# Mutations in a minibinder designed against a Priestia GrpB family protein

The starting design is a 74-residue helical minibinder that rests mainly on its third and fourth helices against a GrpB family protein from Priestia. All structures and outcomes described here are model predictions that have not been tested experimentally.

Target sequence: MLGLERGLVKLEPYNDKWSKLFDEERELLSSQLKELIIAIEHVGSTSIEGTFAKPIIDIAIGVSSLDRVIKIGEKVKGIGYFEVPVNIDGKHVFAKSKENKITHFLHIITYNQNLWRDQIYFRDYLRSFPDSKLEYVKLKEELAKKYPNDVISYTNEKKKFVDSILKKAKKL

Starting design: MENFSPRFRELVEALQKGDYETADKIVSESTLKQISEFLKEISKNREELFSLLSEQKIAALVYLVESMSPNGPQ

Predicted starting complex, target first:
């Protein structure tokens, strides 16, 4: 089922050690960045138990101002991070690798703005509502089968679901 | 890179040149099947990719291919 229709990304079943790996990295990051940052959060699919995800730990680092990114970059280089040369609105990205595999992404974003809140609301809603989590997993599979050659339709239909979840989450 | 699919080769070549706009365009205009093939090619050719691209460019490759989700990797 998943493997046959996986003209898609290679996803792995949820691995309980992803939470432990995040906790270890959070402690390391907190000790290096303490007063430069406001918060460190586990985000992305590895942060949601019972989902399928890529084995890469995504970490959101909340800052009061993006002018801190240069100092943050200098400190995280000391623990194995390097800058990812991409331009994304409101984000600065660093990566860590081990044994020729990318293991972590750091996303530096302004604390408690839309990008920060939407990631946290989406994660927390799916953690709290197993029926919605199951619906999302099934939706992604169904959309991949329905639109194998139409990324735009796939993305738009997935965005509708994400937006509906965010609307529900913001009402709580 | 002789065994890379043509579109994946195009993507790797853009990254070799540091042309991240072209790399982003290639990924954002790809089909879901092509995105899946990119991920398979990344996984299968890890050592070759590290010989062709700097670590930063490998991370950009992985980031761009995974960015097909509007709310992060899923």
């Amino acid at each position: 089922m998943l493997g046959l229709e996986r003209g898609l990304v290679k996803l792995e079943p949820y691995n309980d050690k992803w939470s432990k790996l995040f906790d270890e990295e959070r402690e390391l990051l907190s000790s290096q960045l303490k007063e430069l940052i406001i918060a460190i959060e586990h985000v992305g699919s590895t942060s949601i138990e019972g989902t399928f995800a890529k084995p890469i730990i995504d970490i959101a680092i909340g800052v009061s101002s993006l002018d801190r990114v240069i100092k943050i970059g200098e400190k995280v280089k000391g623990i194995g991070y390097f800058e990812v040369p991409v331009n994304i609105d409101g984000k600065h990205v660093f990566a860590k690798s081990k044994e020729n595999k990318i293991t972590h992404f750091l996303h530096i974003i302004t604390y408690n703005q839309n990008l920060w809140r939407d990631q946290i609301y989406f994660r927390d809603y799916l953690r709290s509502f197993p029926d919605s989590k199951l619906e999302y997993v099934k939706l992604k599979e169904e959309l991949a089968k329905k639109y194998p050659n139409d990324v735009i339709s796939y993305t738009n239909e997935k965005k509708k679901f994400v937006d509906s979840i965010l609307k529900k989450a913001k009402k709580l | 890179m002789e065994n890379f699919s043509p579109r994946f080769r195009e993507l790797v070549e853009a990254l070799q040149k540091g042309d991240y706009e072209t790399a982003d365009k290639i990924v954002s205009e790809s089909t879901l099947k092509q995105i899946s093939e990119f991920l398979k090619e990344i996984s299968k050719n890890r050592e070759e990719l590290f010989s062709l691209l700097s670590e930063q460019k490998i991370a950009a490759l992985v980031y761009l291919v995974e960015s097909m989700s509007p709310n992060g990797p899923q």

On binder helix 4, Y63 lies against target V86, I88, V93, F105 and H107, while Q56 and A59 meet target F82. On helix 3, L32 contacts target P148, V151 and Y154, and F50 contacts target N100. Mutations always refer to the binder, and each mutant is made from, and compared with, the best design so far.

## 1. S43D/R46Q

Binder S43 has no steady contact. R46 lies against target N100 and K101 and hydrogen-bonds to the N100 backbone. The mutant ranks better and is carried forward. Q46 only grazes these residues, D43 has no steady partner, and binder E66 gains a salt bridge to target K54. Removing a positive charge beside target K101 may outweigh the lost hydrogen bond.

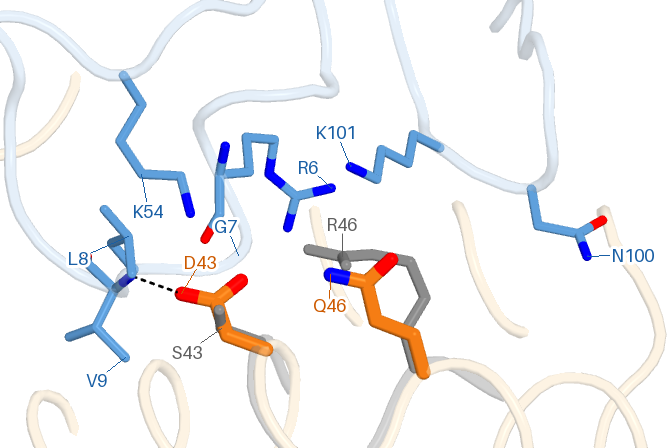
R46Q and S43D near target K54, N100 and K101, with old side chains gray, new ones orange and target residues blue. Each close-up shows one of several predicted models, with close polar atoms joined by dashes; a bond that most other predictions lack is treated as absent in the text.

## 2. K40L/D43E/P73T

Binder K40 brushes target K10, P73 brushes target S45 and D58, and D43 has no steady partner. Computed binding is essentially unchanged, and the mutations are dropped. L40, E43 and T73 only skim target V9, K101 and D58, respectively, probably too lightly to matter.

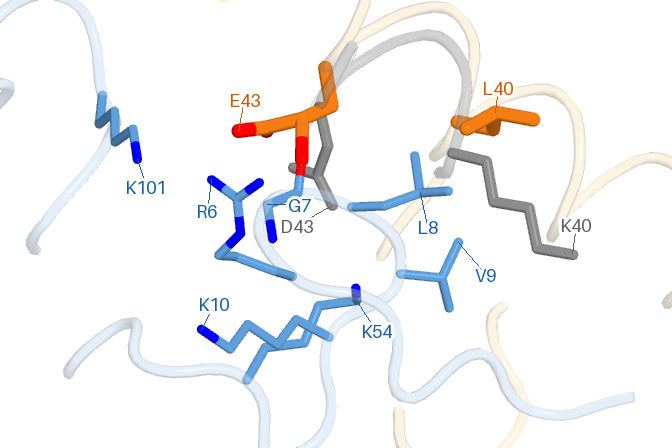
D43E and K40L near target V9, K10, K54 and K101.

## 3. S36D/K40E

In the best design so far, S36 has no steady contact and K40 just reaches target K10. The mutant ranks about the same and is not kept. Both new side chains settle against target L8, whose hydrophobic side chain probably offers little to a carboxylate.

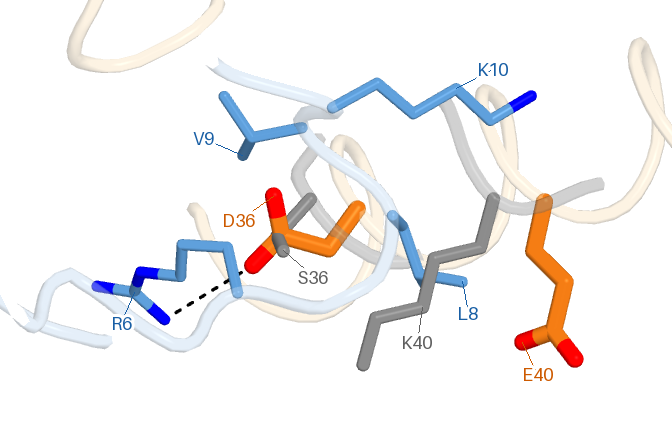
S36D and K40E near target L8 and K10.

## 4. L32A/A59S/Q74E

Binder L32 rests against target A144, P148 and Y154, A59 against target F82 and V84, and Q74 against target F122. Computed binding goes down, and the mutant is discarded. Its placement is too uncertain to assign contacts. Shortening the leucine or putting a hydroxyl among hydrophobic residues could each be responsible.

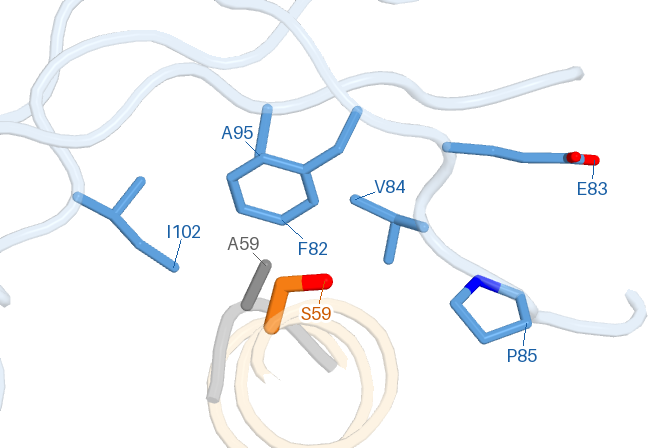
A59S near target F82 and V84.

## 5. L39E/Q56E/E66Y

Binder L39 grazes target K54, with which E66 forms a salt bridge. Q56 contacts target F82 and P85 and hydrogen-bonds to the target E83 backbone. This combination ranks better and becomes the best design so far.

Y66 lies against target K54, I56 and F105 and hydrogen-bonds to target D58. E39 contacts target K54, and binder D43 takes over the salt bridge. E56 keeps its packing but loses the hydrogen bond. The aromatic ring plausibly covers more hydrophobic surface while nearby acids balance the lysine, although no mutation is isolated.

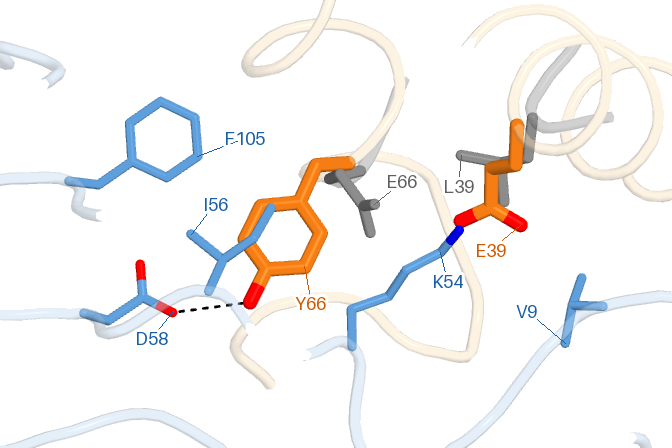
E66Y and L39E near target K54, I56, D58 and F105.

## 6. E10R/A59G/P73S

Binder E10 has no steady contact. A59 lightly touches target V84, A95, I102 and F105, and P73 skims target G44, S45 and D58. Computed binding goes up, and all three mutations are kept. G59 grazes the same patch plus target F82, S73 brushes target S45, and R10 finds no partner. Glycine might let the helix sit closer, but these faint contacts do not explain the gain.

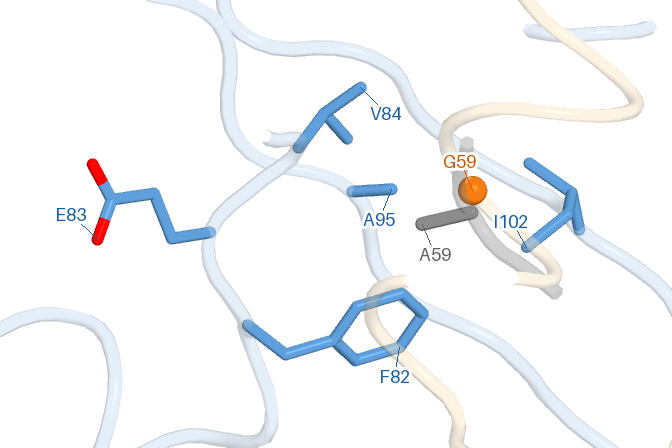
A59G near target F82, V84, A95 and I102.

## 7. D24R/K40E/E55D

Binder D24 has no steady partner, K40 now forms a salt bridge with target E5, and E55 lies against target F82. The ranking holds about level, so the mutant is set aside. R24 hydrogen-bonds to the target N87 backbone, E40 loses the bridge, and D55 stays against target F82. Gains and losses may cancel, or each may be small.

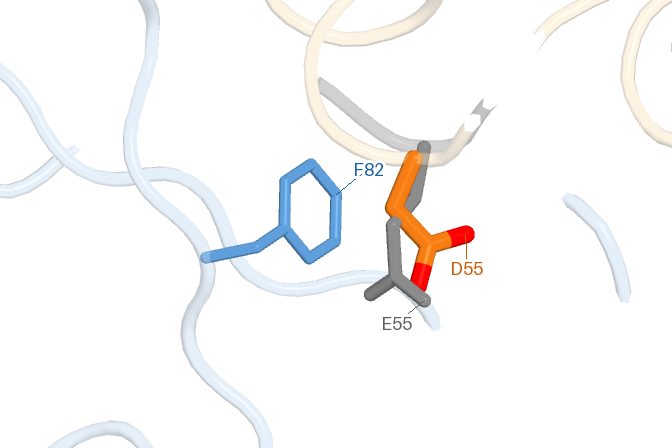
E55D beside target F82.

## 8. D24R/E55D

This pair replaces the unpartnered D24 and shortens E55 at target F82, leaving K40 intact. Computed binding stays about the same, and neither mutation is kept. R24 only brushes target V86 and N87, while D55 retains its contact. Together with mutant 7, this suggests that the salt bridge from binder K40 contributes little.

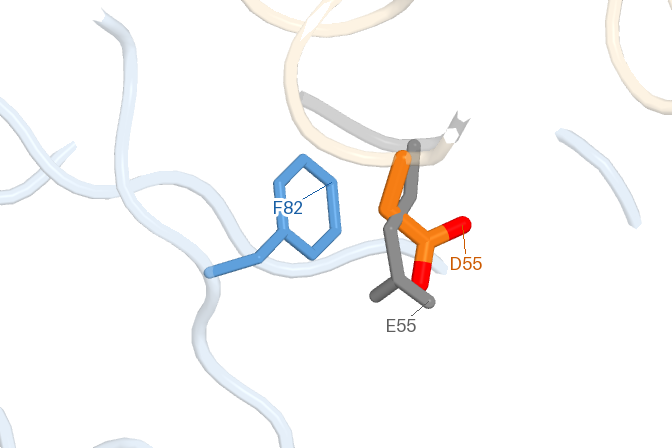
E55D next to target F82.

## 9. Q46L/E55S

Binder Q46 rests against target N100 and K101, and E55 against target F82. The mutant ranks worse and is dropped. Both replacements keep these contacts, but binder F50 loses touch with target S97. Leucine may suit the polar loop poorly, or position 55 may need the negative charge that aspartate preserves.

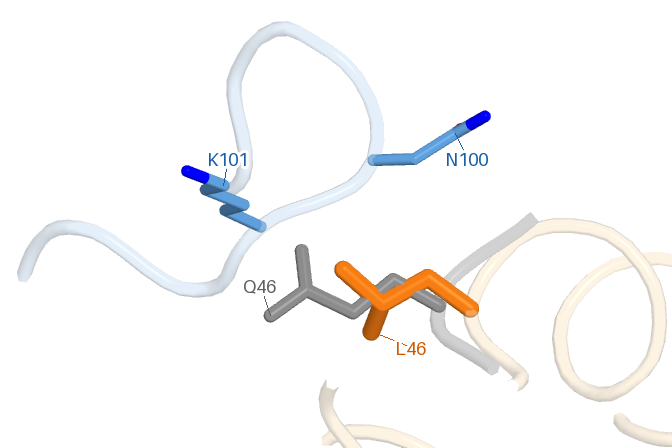
Q46L beside target N100 and K101.

## 10. S28D/Q46R/E47L

Binder S28 has no steady contact, Q46 meets target N100 and K101, and E47 grazes target N100. Computed binding goes down, so the best design so far stands. D28 brushes target V151, L47 contacts target N100, and binder L32 loses its packing on target P148. R46 again lies against target K101. Charge repulsion there would agree with mutant 1, though the accompanying mutations could also contribute.

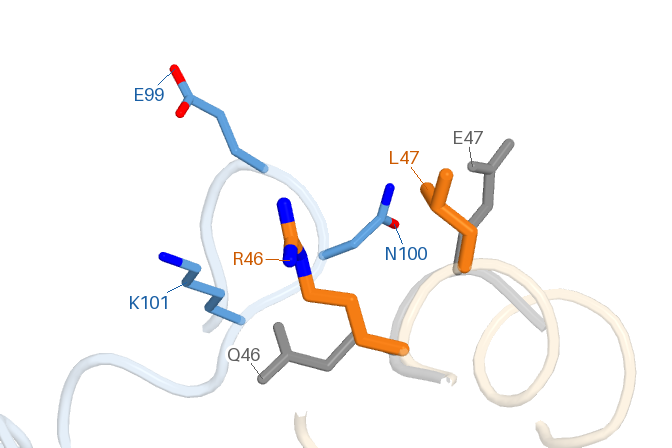
Q46R and E47L near target E99, N100 and K101.

## 11. D24R/K40E

Binder D24 lacks a steady partner, whereas K40 pairs with target E5. The ranking shows no clear change, and the pair is not adopted. R24 skims target V86 and N87, and E40 has no steady contact, again suggesting that the salt bridge is dispensable.

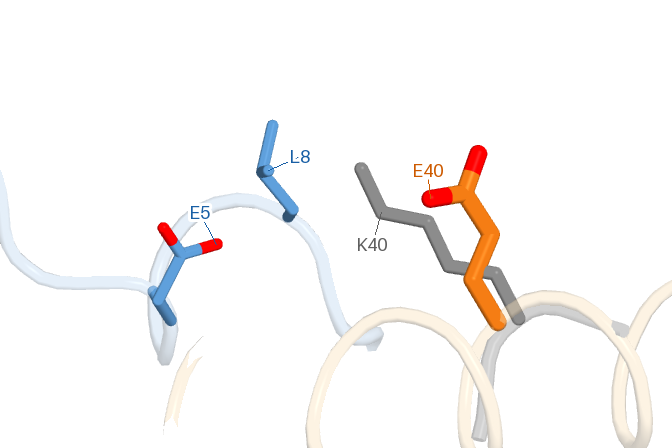
K40E near target E5 and L8.

## 12. A60G/P70V

Binder A60 lightly touches target V84, P85 and V86, and P70 lies against target Y154. The mutant ranks worse and is discarded. V70 contacts target L4 instead, G60 still grazes its patch, and binder E56 loses contact with target P85. Losing the proline–tyrosine packing may be costly, as may a second consecutive glycine in helix 4.

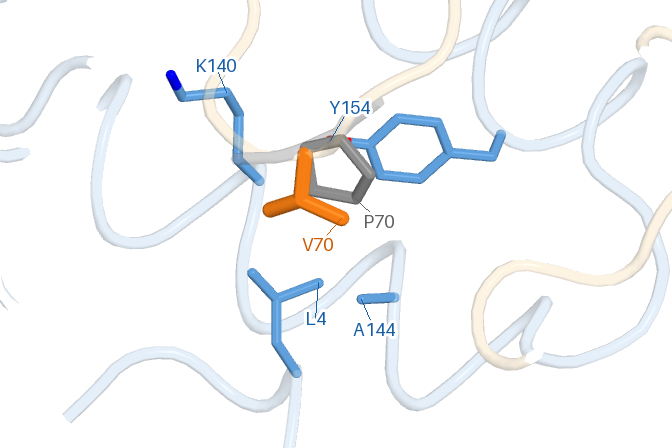
P70V near target L4 and Y154.

## 13. K40M/F50M

Binder K40 pairs with target E5, and F50 rests against target S97 and N100. Computed binding goes down sharply, and the mutant is dropped. M40 meets target G7, and M50 retains only target N100. Binder D43 loses its bridge to target K54, and I58 its contact with target I102. Since other replacements of K40 are tolerated, loss of the rigid phenyl ring is the likelier cause.

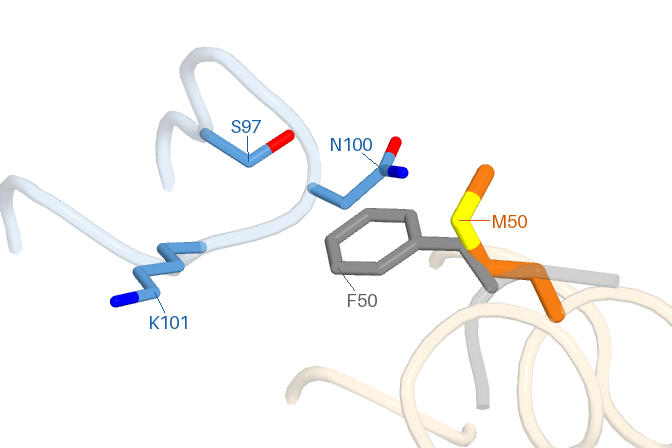
F50M near target S97, N100 and K101.

## 14. E39K/F50Y/Y66F

Binder E39 currently has no steady contact, F50 meets target S97 and N100, and Y66 lies against target K54. The mutant ranks far worse and is not kept. No reliable binding arrangement emerges. A lysine near target K54 may be repelled, but adding a hydroxyl at position 50 or removing one at 66 could also matter.

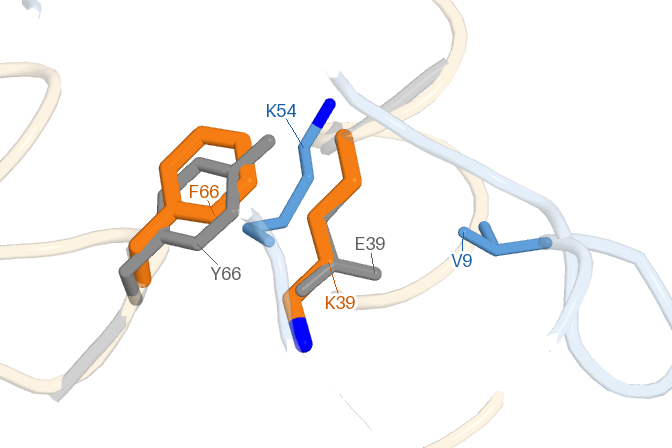
Y66F and E39K near target V9 and K54, with the mutant laid onto the earlier design's pose.

## 15. E55K/A60K/Y63S

Binder E55 contacts target F82, A60 skims target V84, P85 and V86, and Y63 covers target V84, V86, I88, V93 and F105. Computed binding goes down steeply, and the mutations are discarded. The binder cannot be placed with confidence. Serine would probably leave the hydrophobic patch uncovered, and the lysines add bulk and positive charge beside it.

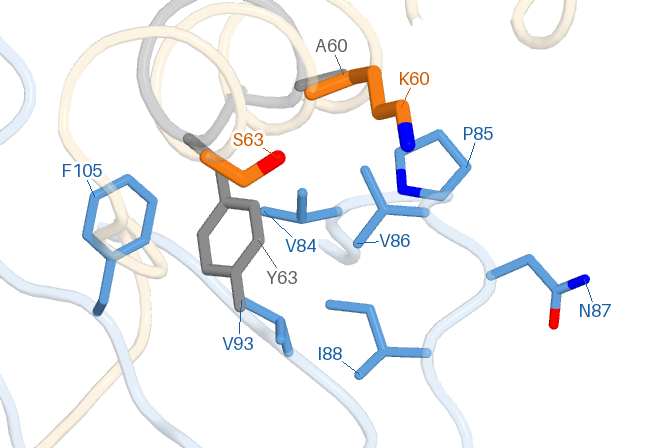
Y63S and A60K near target V84, P85, V86, I88, V93 and F105, with the mutant superimposed on the earlier design's pose.

## 16. S36D/M68A

Binder S36 brushes target L8, and M68 rests against target V151. The mutant ranks about level and is not adopted. D36 settles against target L8, while A68 only grazes target V151, suggesting that the methionine contact is peripheral.

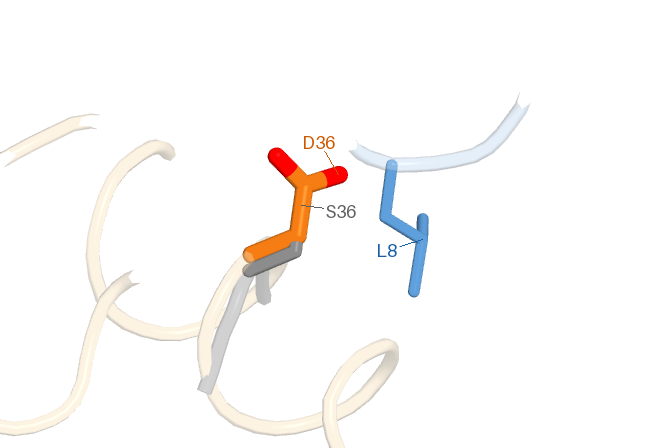
S36D beside target L8.

## The best design and what the predictions favor

Mutant 6 is the best overall and carries E10R/L39E/S43D/R46Q/Q56E/A59G/E66Y/P73S. It ranks far better than the start, and its interface is predicted with confidence.

Final design: MENFSPRFRRLVEALQKGDYETADKIVSESTLKQISEFEKEIDKNQEELFSLLSEEKIGALVYLVYSMSPNGSQ

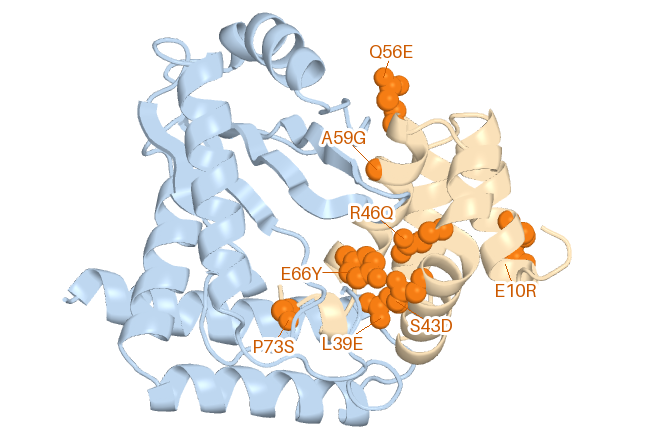
The final complex, with the target pale blue, the binder pale orange and side chains that differ from the start as orange spheres.

The predictions favor a large aromatic residue at binder position 63, over target V84, V86, I88, V93 and F105, with hydrophobic support from binder I58, V62 and L64. They also favor leucine at 32 and proline at 70 against target Y154, phenylalanine at 50 against target S97 and N100, and small residues at 59 and 60.

Around target K54, the preferred arrangement is tyrosine at binder position 66 with acids at 39 and 43. Neutral, polar glutamine suits position 46 beside target K101, and either acid suits 55. Positions 24, 36, 40 and 68 appear more tolerant.

The predictions disfavor positive charge near target K54 or K101, shrinking binder L32 or Y63, and replacing F50 or P70. Because every mutant combines mutations, these preferences for individual positions remain inferences.